The starting design was a 74-residue minibinder that laid two helices against a non-canonical purine NTP pyrophosphatase of the RdgB/HAM1 family.

Target sequence: MAIYFVTTNIEKYLEMKELVPELQIKNFNLAEVQELNYELIVKDKLKRASKKFPGLDLIVEDTGLHLDCLNGFPGPFIKWFLKKHSFDQIYEIVHQLGNQNAKAKTVIGYLDSLGEKHLFYGELEGKIVPPQGEGFGWDCIFQPEGQDSTFAEIPKEEKNKISHRGIAMRNLKEFLDK

Starting binder: HDDDNDEEIRKFIRIFFSILALMLEILIEGRKYYNDDDDDDDFDEFFEYFIRFSKETEKIVKIFKKRLKKIEKR

Computed backbone of the complex, before any changes:
């Protein structure tokens, strides 16, 4: 049975498809609620996706970057943060506040053929560093715990083995395989 | 050095207000979610959202206050 990821982010789709090869994409921009709670965001995305693409098994995703120096802000608002700040400016904020620790979080929402919603979580600790490498999103400033390179410097297969999105997708895959 | 300390304080204040301005923009956009329905529950949900968002803002203000005190003691 085909499962459709509703997203405009091709790079996220490719990462997730590596783990779930039957995944297909619906390249469509879903309106996003501006909430602090990932569960509310993802459930609203699933509702909107099911209205646009009725009768399909659907996946939506939301990812955030939580800065310890800002008590977890921006979290799911990371897209806003990137609109207003360059990567160098984000590092400067972290440096000025004296705490590089950060956490990446992903929540995947799955709507099954029975209309039931399932949520799958992944998170990973790391540090904000000066931008290094070429990747998507904020990969170039996020150095995962246990690595001496940023997500943007790590091969995509290796990133998928440890990333917050990889963790969430493997939990989904385990659910699908049962 | 007084000049170095003053420059650090100015940079810090700019960072602080940049983050506050961003949080205001997010709050303004977020209210649209609660304005789309004519339900009385939407009004209560907006104030709950506003309170939650205000608490996050307060936490950030406390962080900046603590850091500013450290800079001024140098």
């Amino acid at each position: 049975m085909a499962i459709y990821f509703v997203t405009t982010n091709i790079e996220k789709y490719l990462e997730m498809k590596e783990l779930v090869p039957e995944l297909q994409i619906k390249n469509f921009n879903l309106a996003e609620v501006q909430e602090l709670n990932y569960e509310l965001i993802v459930k609203d995305k699933l509702k909107r996706a099911s209205k646009k693409f009725p009768g399909l098994d659907l996946i939506v995703e939301d990812t955030g970057l939580h800065l310890d120096c800002l008590n977890g802000f921006p979290g799911p608002f990371i897209k806003w943060f990137l609109k207003k700040h360059s990567f160098d400016q984000i590092y400067e904020i972290v440096h000025q506040l004296g705490n590089q620790n950060a956490k990446a979080k992903t929540v995947i929402g799955y709507l099954d053929s029975l209309g039931e919603k399932h949520l799958f979580y992944g998170e990973l600790e790391g540090k904000i560093v000066p931008p290094q490498g070429e990747g998507f999103g904020w990969d170039c400033i996020f150095q995962p715990e246990g690595q001496d390179s940023t997500f943007a410097e790590i091969p995509k297969e290796e990133k998928n083995k440890i990333s917050h999105r990889g963790i969430a997708m493997r939990n989904l895959k385990e659910f699908l395989d049962k | 050095h007084d000049d170095d300390n003053d420059e650090e304080i100015r940079k810090f204040i700019r960072i602080f207000f940049s983050i506050l301005a961003l949080m205001l923009e997010i709050l303004i956009e977020g209210r649209k979610y609660y304005n789309d329905d004519d339900d009385d529950d939407d009004f209560d949900e907006f104030f709950e959202y506003f309170i939650r968002f205000s608490k996050e803002t307060e936490k950030i203000v406390k962080i900046f206050k603590k850091r500013l005190k450290k800079i001024e003691k140098r």

The binder's first helix set Ile19, Leu22, Met23 and Ile26 against an aromatic patch formed by the target's Phe73, Phe77, Trp80 and Phe81. Its second helix ran alongside, from the target's Glu35 to Leu97, and salt bridges dotted the rim. Every structure and outcome here reflects a computational model's reading of the interface, with nothing measured at the bench. Each step altered the template, meaning the best design up to that point.

The first step, Glu29→Ala, made no appreciable difference in silico. The glutamate in the first helix had rested against the target's Gln34 and Trp80, and alanine still reached Trp80. The long acidic side chain seemed dispensable, but the template stayed as it was.

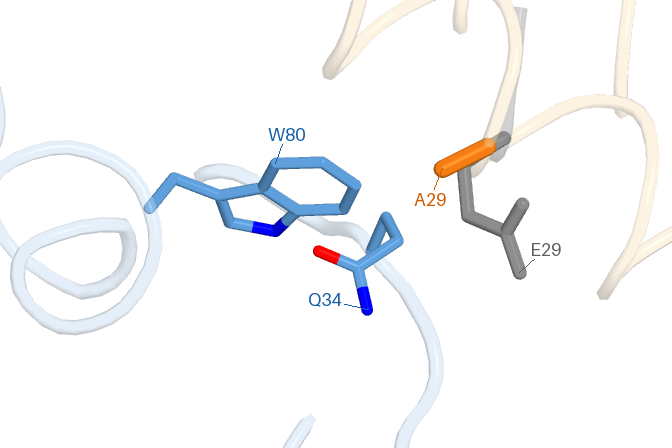
Glu29→Ala beside target Gln34 and Trp80, with the old side chain gray, the new one orange and target residues blue. Throughout, dashed lines are the polar contacts of just the one model drawn; the text follows the consensus of the predictions, so the two can differ.

Glu8→Gln + Glu25→His + Glu56→Arg brought a large predicted loss, and the binder could no longer be placed reliably. Glu8 had only grazed the target's Gln96, whereas Glu25 had paired with its Lys84 and Glu56 had leaned on its Leu36. Breaking that salt bridge or reversing the charge at 56 may have hurt, but the effects could not be separated.

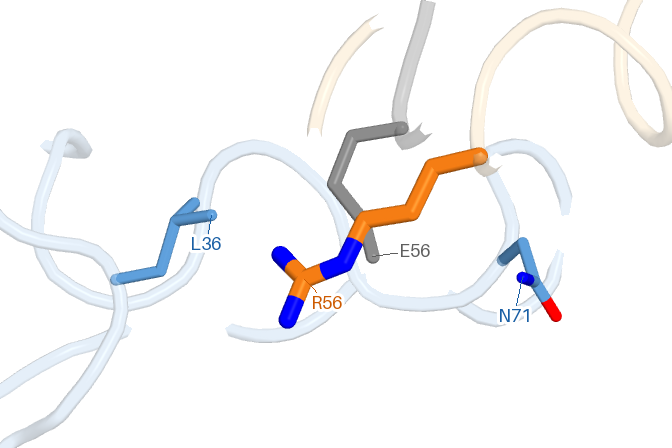
Glu56→Arg near target Leu36 and Asn71, with the variant laid onto the earlier design's pose.

With Ile15→Glu, the design underperformed in silico. Isoleucine had fitted against the target's Ile93 and Gln96. Glutamate kept Ile93, lost Gln96 and brought a negative charge close to the target's Glu92, probably trading hydrophobic contact for repulsion.

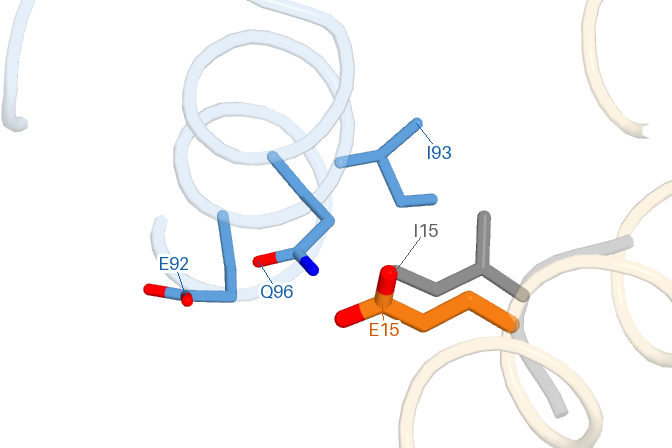
Ile15→Glu with target Glu92, Ile93 and Gln96.

Ser18→His + Ile26→Tyr + Gly30→Glu was far less likely to bind, by the model, which found no convincing arrangement for the complex. Ser18 had hydrogen-bonded to the target's His85, Ile26 had nestled among its Phe73, Phe77 and Trp80, and Gly30 had skimmed its Gln34. All three replacements were larger, so crowding along the first helix was a plausible cause.

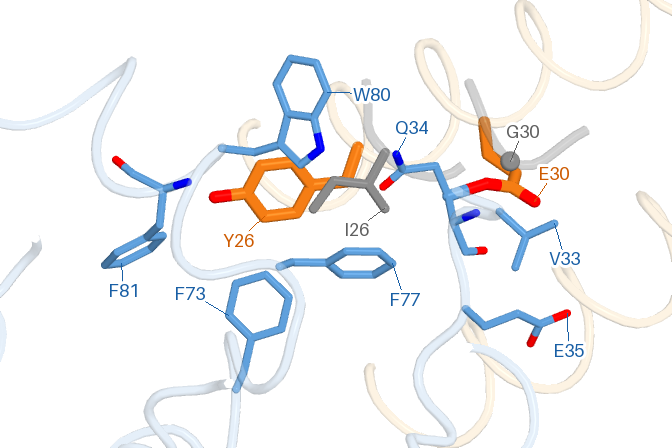
Ile26→Tyr and Gly30→Glu with target Val33, Gln34, Glu35, Phe73, Phe77, Trp80 and Phe81.

Asp37→His gave a predicted gain and became the template. The aspartate, at the end of the first helix, had no lasting partner, while histidine brushed the target's Arg48 and the binder's Tyr49 settled against target Gln34. Such light contact explained little, though removing an acid from the vicinity of the target's Asp44 may have helped.

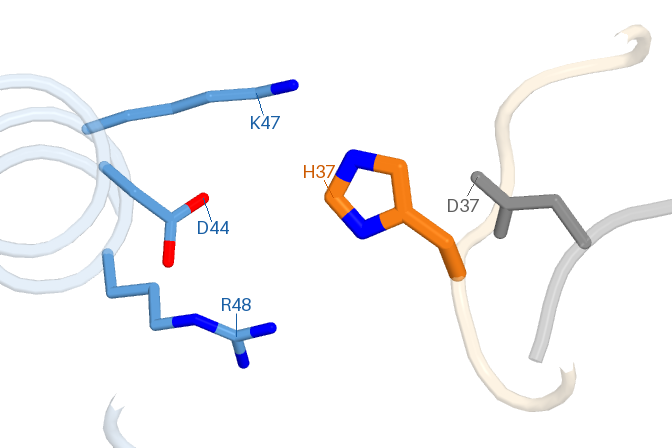
Asp37→His near target Asp44, Lys47 and Arg48, with the old binder laid onto the new pose.

Tyr33→Phe came out as a predicted loss. In the template, this tyrosine lay against the target's Val33 and Arg48 and hydrogen-bonded to the arginine. Phenylalanine retained only Val33. Since the two side chains differ by just a hydroxyl, that group apparently tied the ring to Arg48.

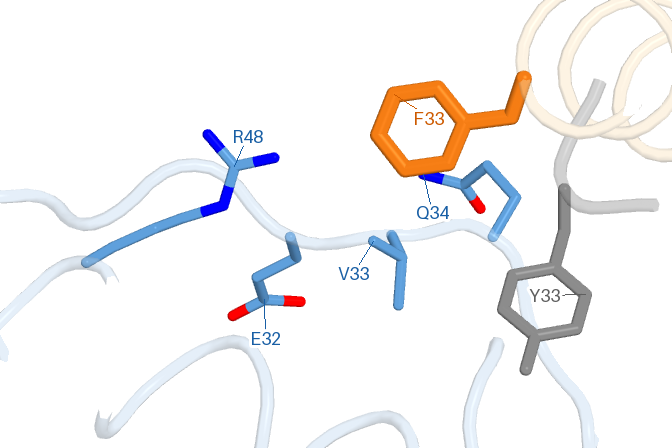
Tyr33→Phe with target Glu32, Val33, Gln34 and Arg48, the old binder laid onto the new pose.

The model judged Met23→Leu + Tyr33→Asp + Tyr49→Ser less likely to bind. Leucine preserved methionine's contact with the target's Phe73. Asp33, however, exchanged the target's Val33 and Arg48 for a hydrogen bond to its Gln34, and Ser49 hardly reached the Gln34–Glu35 stretch that tyrosine had covered. Removing two rings from this loop probably cost too much surface, though no one change could be blamed.

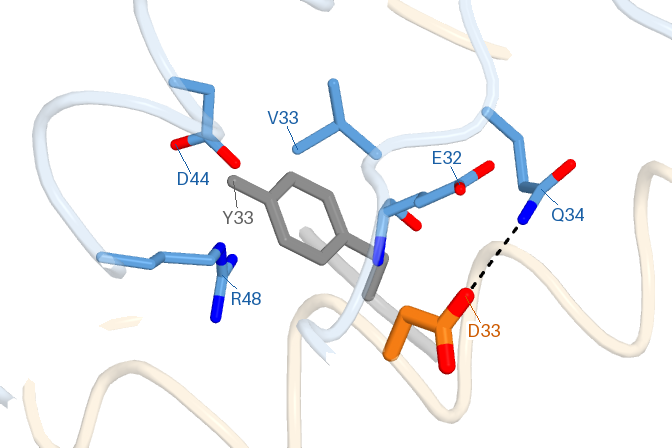
Tyr33→Asp with target Glu32, Val33, Gln34, Asp44 and Arg48.

Arg67→Lys left the prediction essentially level and was not kept. Both side chains lay against the target's Leu97 from the far end of the second helix, suggesting that either long basic residue could serve there.

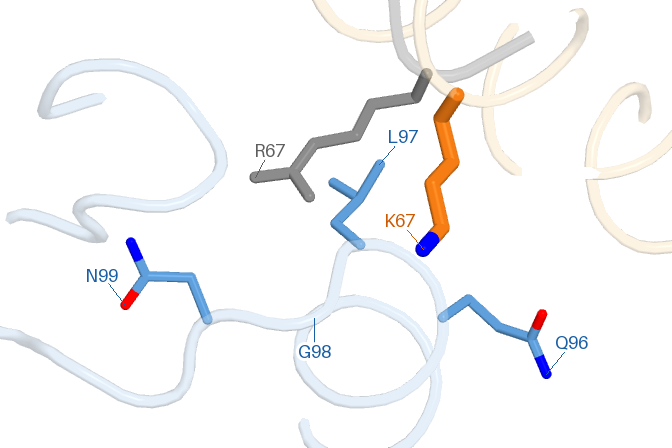
Arg67→Lys beside target Gln96, Leu97, Gly98 and Asn99.

Asp4→Glu + Met23→Ala + Lys32→Asn underperformed badly in silico. Positions 4 and 32 had no regular target partner before or after, and Ala23 still touched the target's Phe73. Yet the binder shifted, losing the bridge from its Lys11 to target Glu92 and the hold of its Tyr49 on target Gln34 and Glu35. Shrinking Met23 was the natural suspect, since methionine fills far more space, but it was never changed alone.

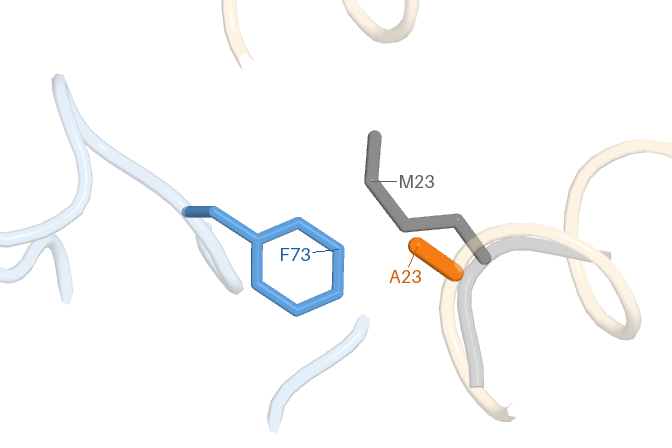
Met23→Ala against target Phe73.

For Lys59→Arg, the result was a predicted loss. This second-helix residue went from grazing the target's Asn71 to grazing its Cys69. The first helix picked up some packing while the bridge between binder Lys11 and target Glu92 disappeared, so the contacts offered no clear explanation.

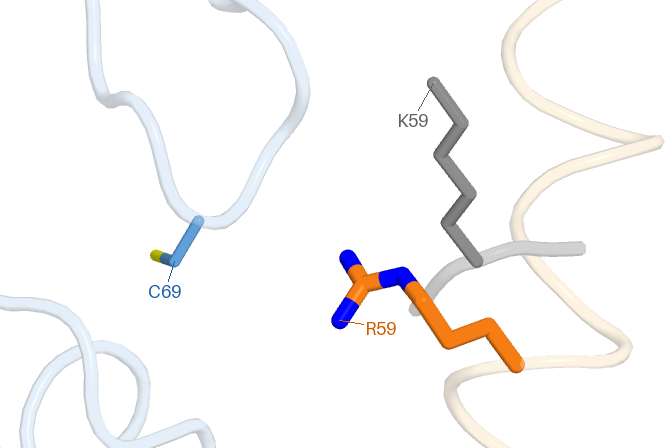
Lys59→Arg near target Cys69, with the old binder laid onto the new pose.

Leu22→Val + Glu29→Ala + Tyr49→Phe outperformed the template in silico and replaced it. Valine kept leucine's contacts with the target's Phe73, Trp80, Phe81 and Lys84, and Ala29 touched its Gln34 and Trp80. Phe49 held the target's Gln34 and Glu35 and added Phe77, while binder His37 now hydrogen-bonded to target Arg48. Trimming these side chains may have let the helices seat more closely. Glu29→Ala had been neutral on an earlier template, which pointed toward the other changes or the combination.

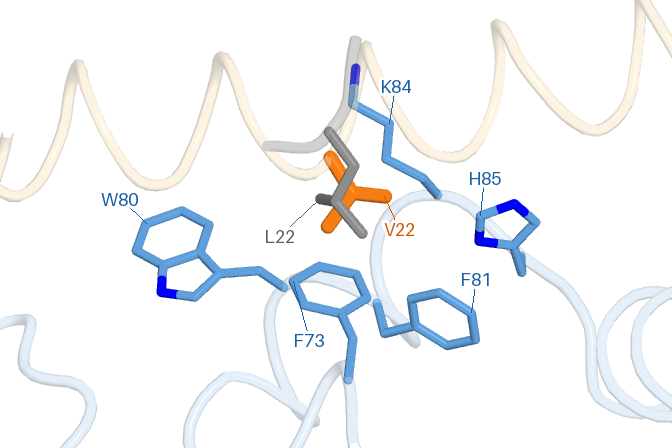
Leu22→Val among target Phe73, Trp80, Phe81, Lys84 and His85.

Ile19→Glu + Tyr34→Trp + His37→Asp produced a steep predicted loss, leaving no trustworthy model of the complex. Ile19 had sat against the target's Leu70 and Phe73, where burying a carboxylate should be costly. Tyr34 had only skirted the target's Val33 and Glu35, but replacing His37 removed a partner of its Arg48 and undid an earlier gain, so several things may have contributed.

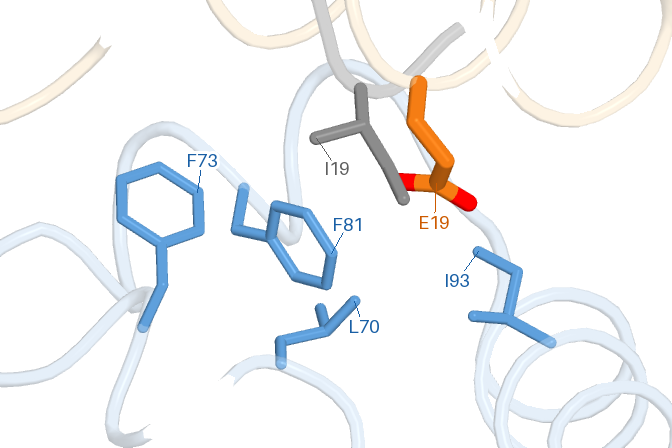
Ile19→Glu among target Leu70, Phe73, Phe81 and Ile93.

Arg52→Ala made binding much less likely, by the model. From the second helix, arginine had formed a salt bridge with the target's Glu35, whereas alanine engaged nothing consistently. Binder Phe49 also lost Glu35, and binder Tyr33 lost the target's Ala31 and Glu32. The bridge evidently helped secure this whole loop.

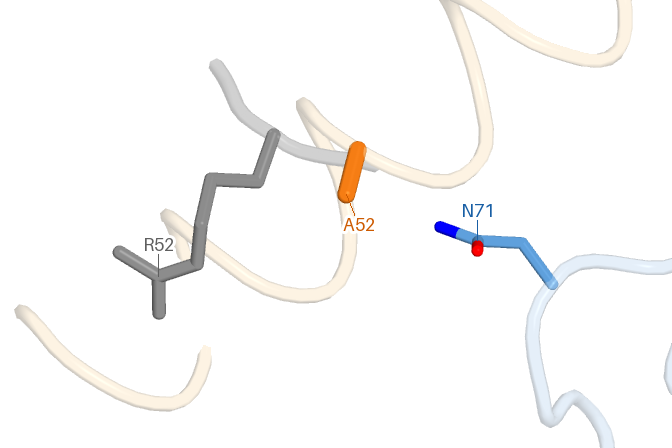
Arg52→Ala with target Asn71, the old binder laid onto the new pose.

A predicted gain followed Phe12→Leu, and it was carried forward. Phenylalanine had pressed on the target's Gln96 and Leu97, while leucine met them only lightly, and binder Lys11 lost its bridge to target Glu92. The contacts did not account for the improvement; perhaps the smaller side chain was easier to accommodate at this edge.

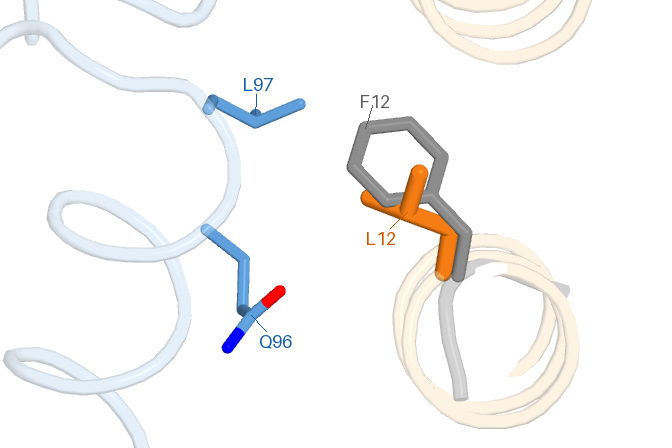
Phe12→Leu beside target Gln96 and Leu97.

Ile15→Thr fell far short of the template in silico. Threonine still touched the target's Ile93 but gave up its Gln96, as glutamate had. Because threonine is uncharged and branched like isoleucine, repulsion could not be the whole story at this position, which appeared to need hydrophobic bulk.

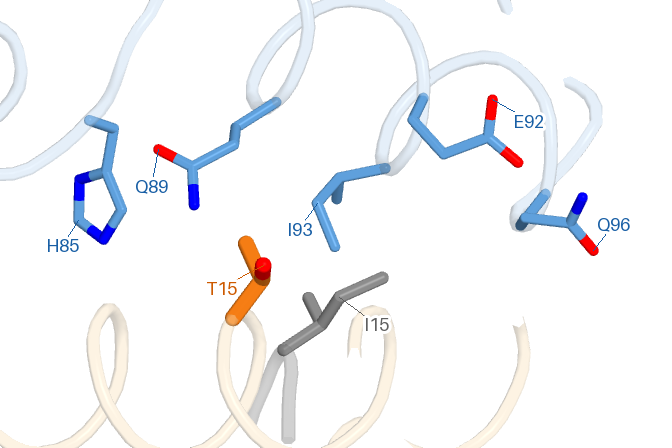
Ile15→Thr with target His85, Gln89, Glu92, Ile93 and Gln96.

Ile63→Met + Phe64→Ile + Arg67→Leu underperformed in the prediction. Met63 kept the target's Leu70 and added Cys69, but Ile64 scarcely reached Leu97, which phenylalanine had covered. Leu67 touched that leucine while giving up arginine's hydrogen bond to the target's Gln96 backbone, and binder Ile60 slipped off target Leu70. Together these suggested a looser fit at this end of the second helix.

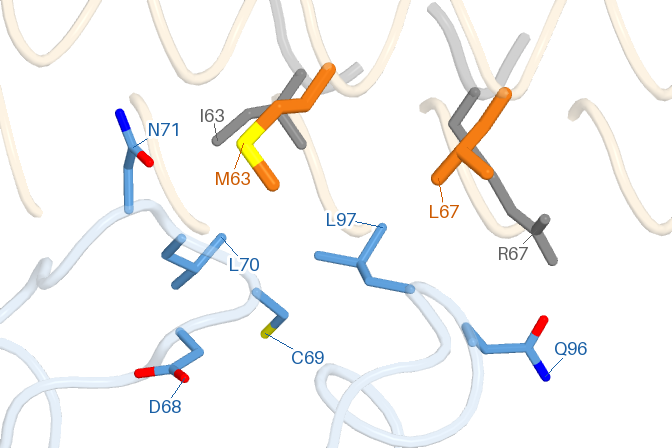
Ile63→Met and Arg67→Leu with target Asp68, Cys69, Leu70, Asn71, Gln96 and Leu97.

Ala21→Glu + Lys32→Asp + Tyr34→Arg was more likely to bind, by the model, and was adopted. Ala21 had been idle, but Glu21 formed a salt bridge with the target's Lys84. Tyr34 had rested on the target's Val33, whereas Arg34 paired with its Glu35 and hydrogen-bonded to its Gln34 backbone. Binder Ile26 and Gly30 also engaged Gln34, while position 32 remained out of contact. Matching charges on both flanks probably helped, though their shares were not separated.

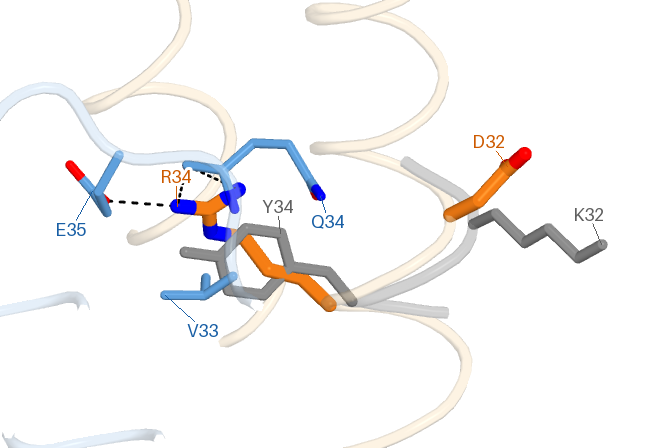
Tyr34→Arg and Lys32→Asp near target Val33, Gln34 and Glu35.

That design was the best of the run, a large predicted gain over the start with a confidently modelled interface. It carried Phe12→Leu + Ala21→Glu + Leu22→Val + Glu29→Ala + Lys32→Asp + Tyr34→Arg + Asp37→His + Tyr49→Phe.

Final binder: HDDDNDEEIRKLIRIFFSILEVMLEILIAGRDYRNDHDDDDDFDEFFEFFIRFSKETEKIVKIFKKRLKKIEKR

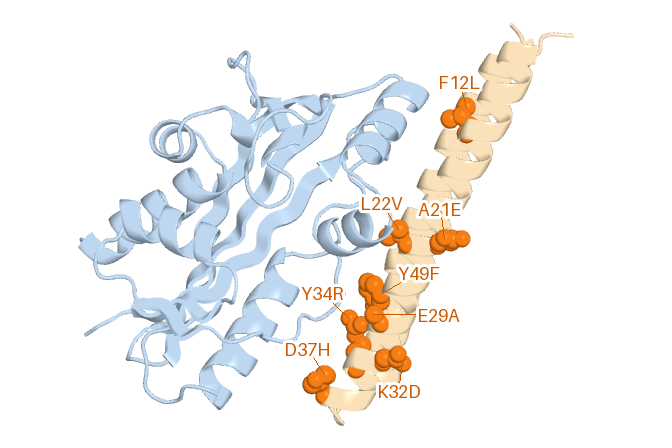
The whole final complex, with the target pale blue, the binder pale orange and side chains that differ from the start as orange spheres.

Taken together, the predictions favored a hydrophobic center of moderate bulk. Binder Ile19, Val22, Met23 and Ile26 covered the target's aromatic patch, supported by Phe49, Phe53 and Ile60, with small residues at 29 and 30. Toward the target's Ile93, Gln96 and Leu97, isoleucine clearly suited binder position 15, leucine was preferred to phenylalanine at 12, and arginine or lysine served at 67.

Around that center, the model favored specific polar partners. The strongest single-change evidence supported binder Arg52 facing target Glu35, and a tyrosine with its hydroxyl at 33 and a histidine at 37 near target Arg48. Binder Arg34 toward target Glu35 and binder Glu21 toward target Lys84 were favored as part of a group. The predictions argued against polar residues at binder position 15, removing Arg52 and placing arginine at 59. Less certainly, since these came in combinations, they also discouraged burying charge at 19, shrinking 23 to alanine and enlarging 18, 26 or 30.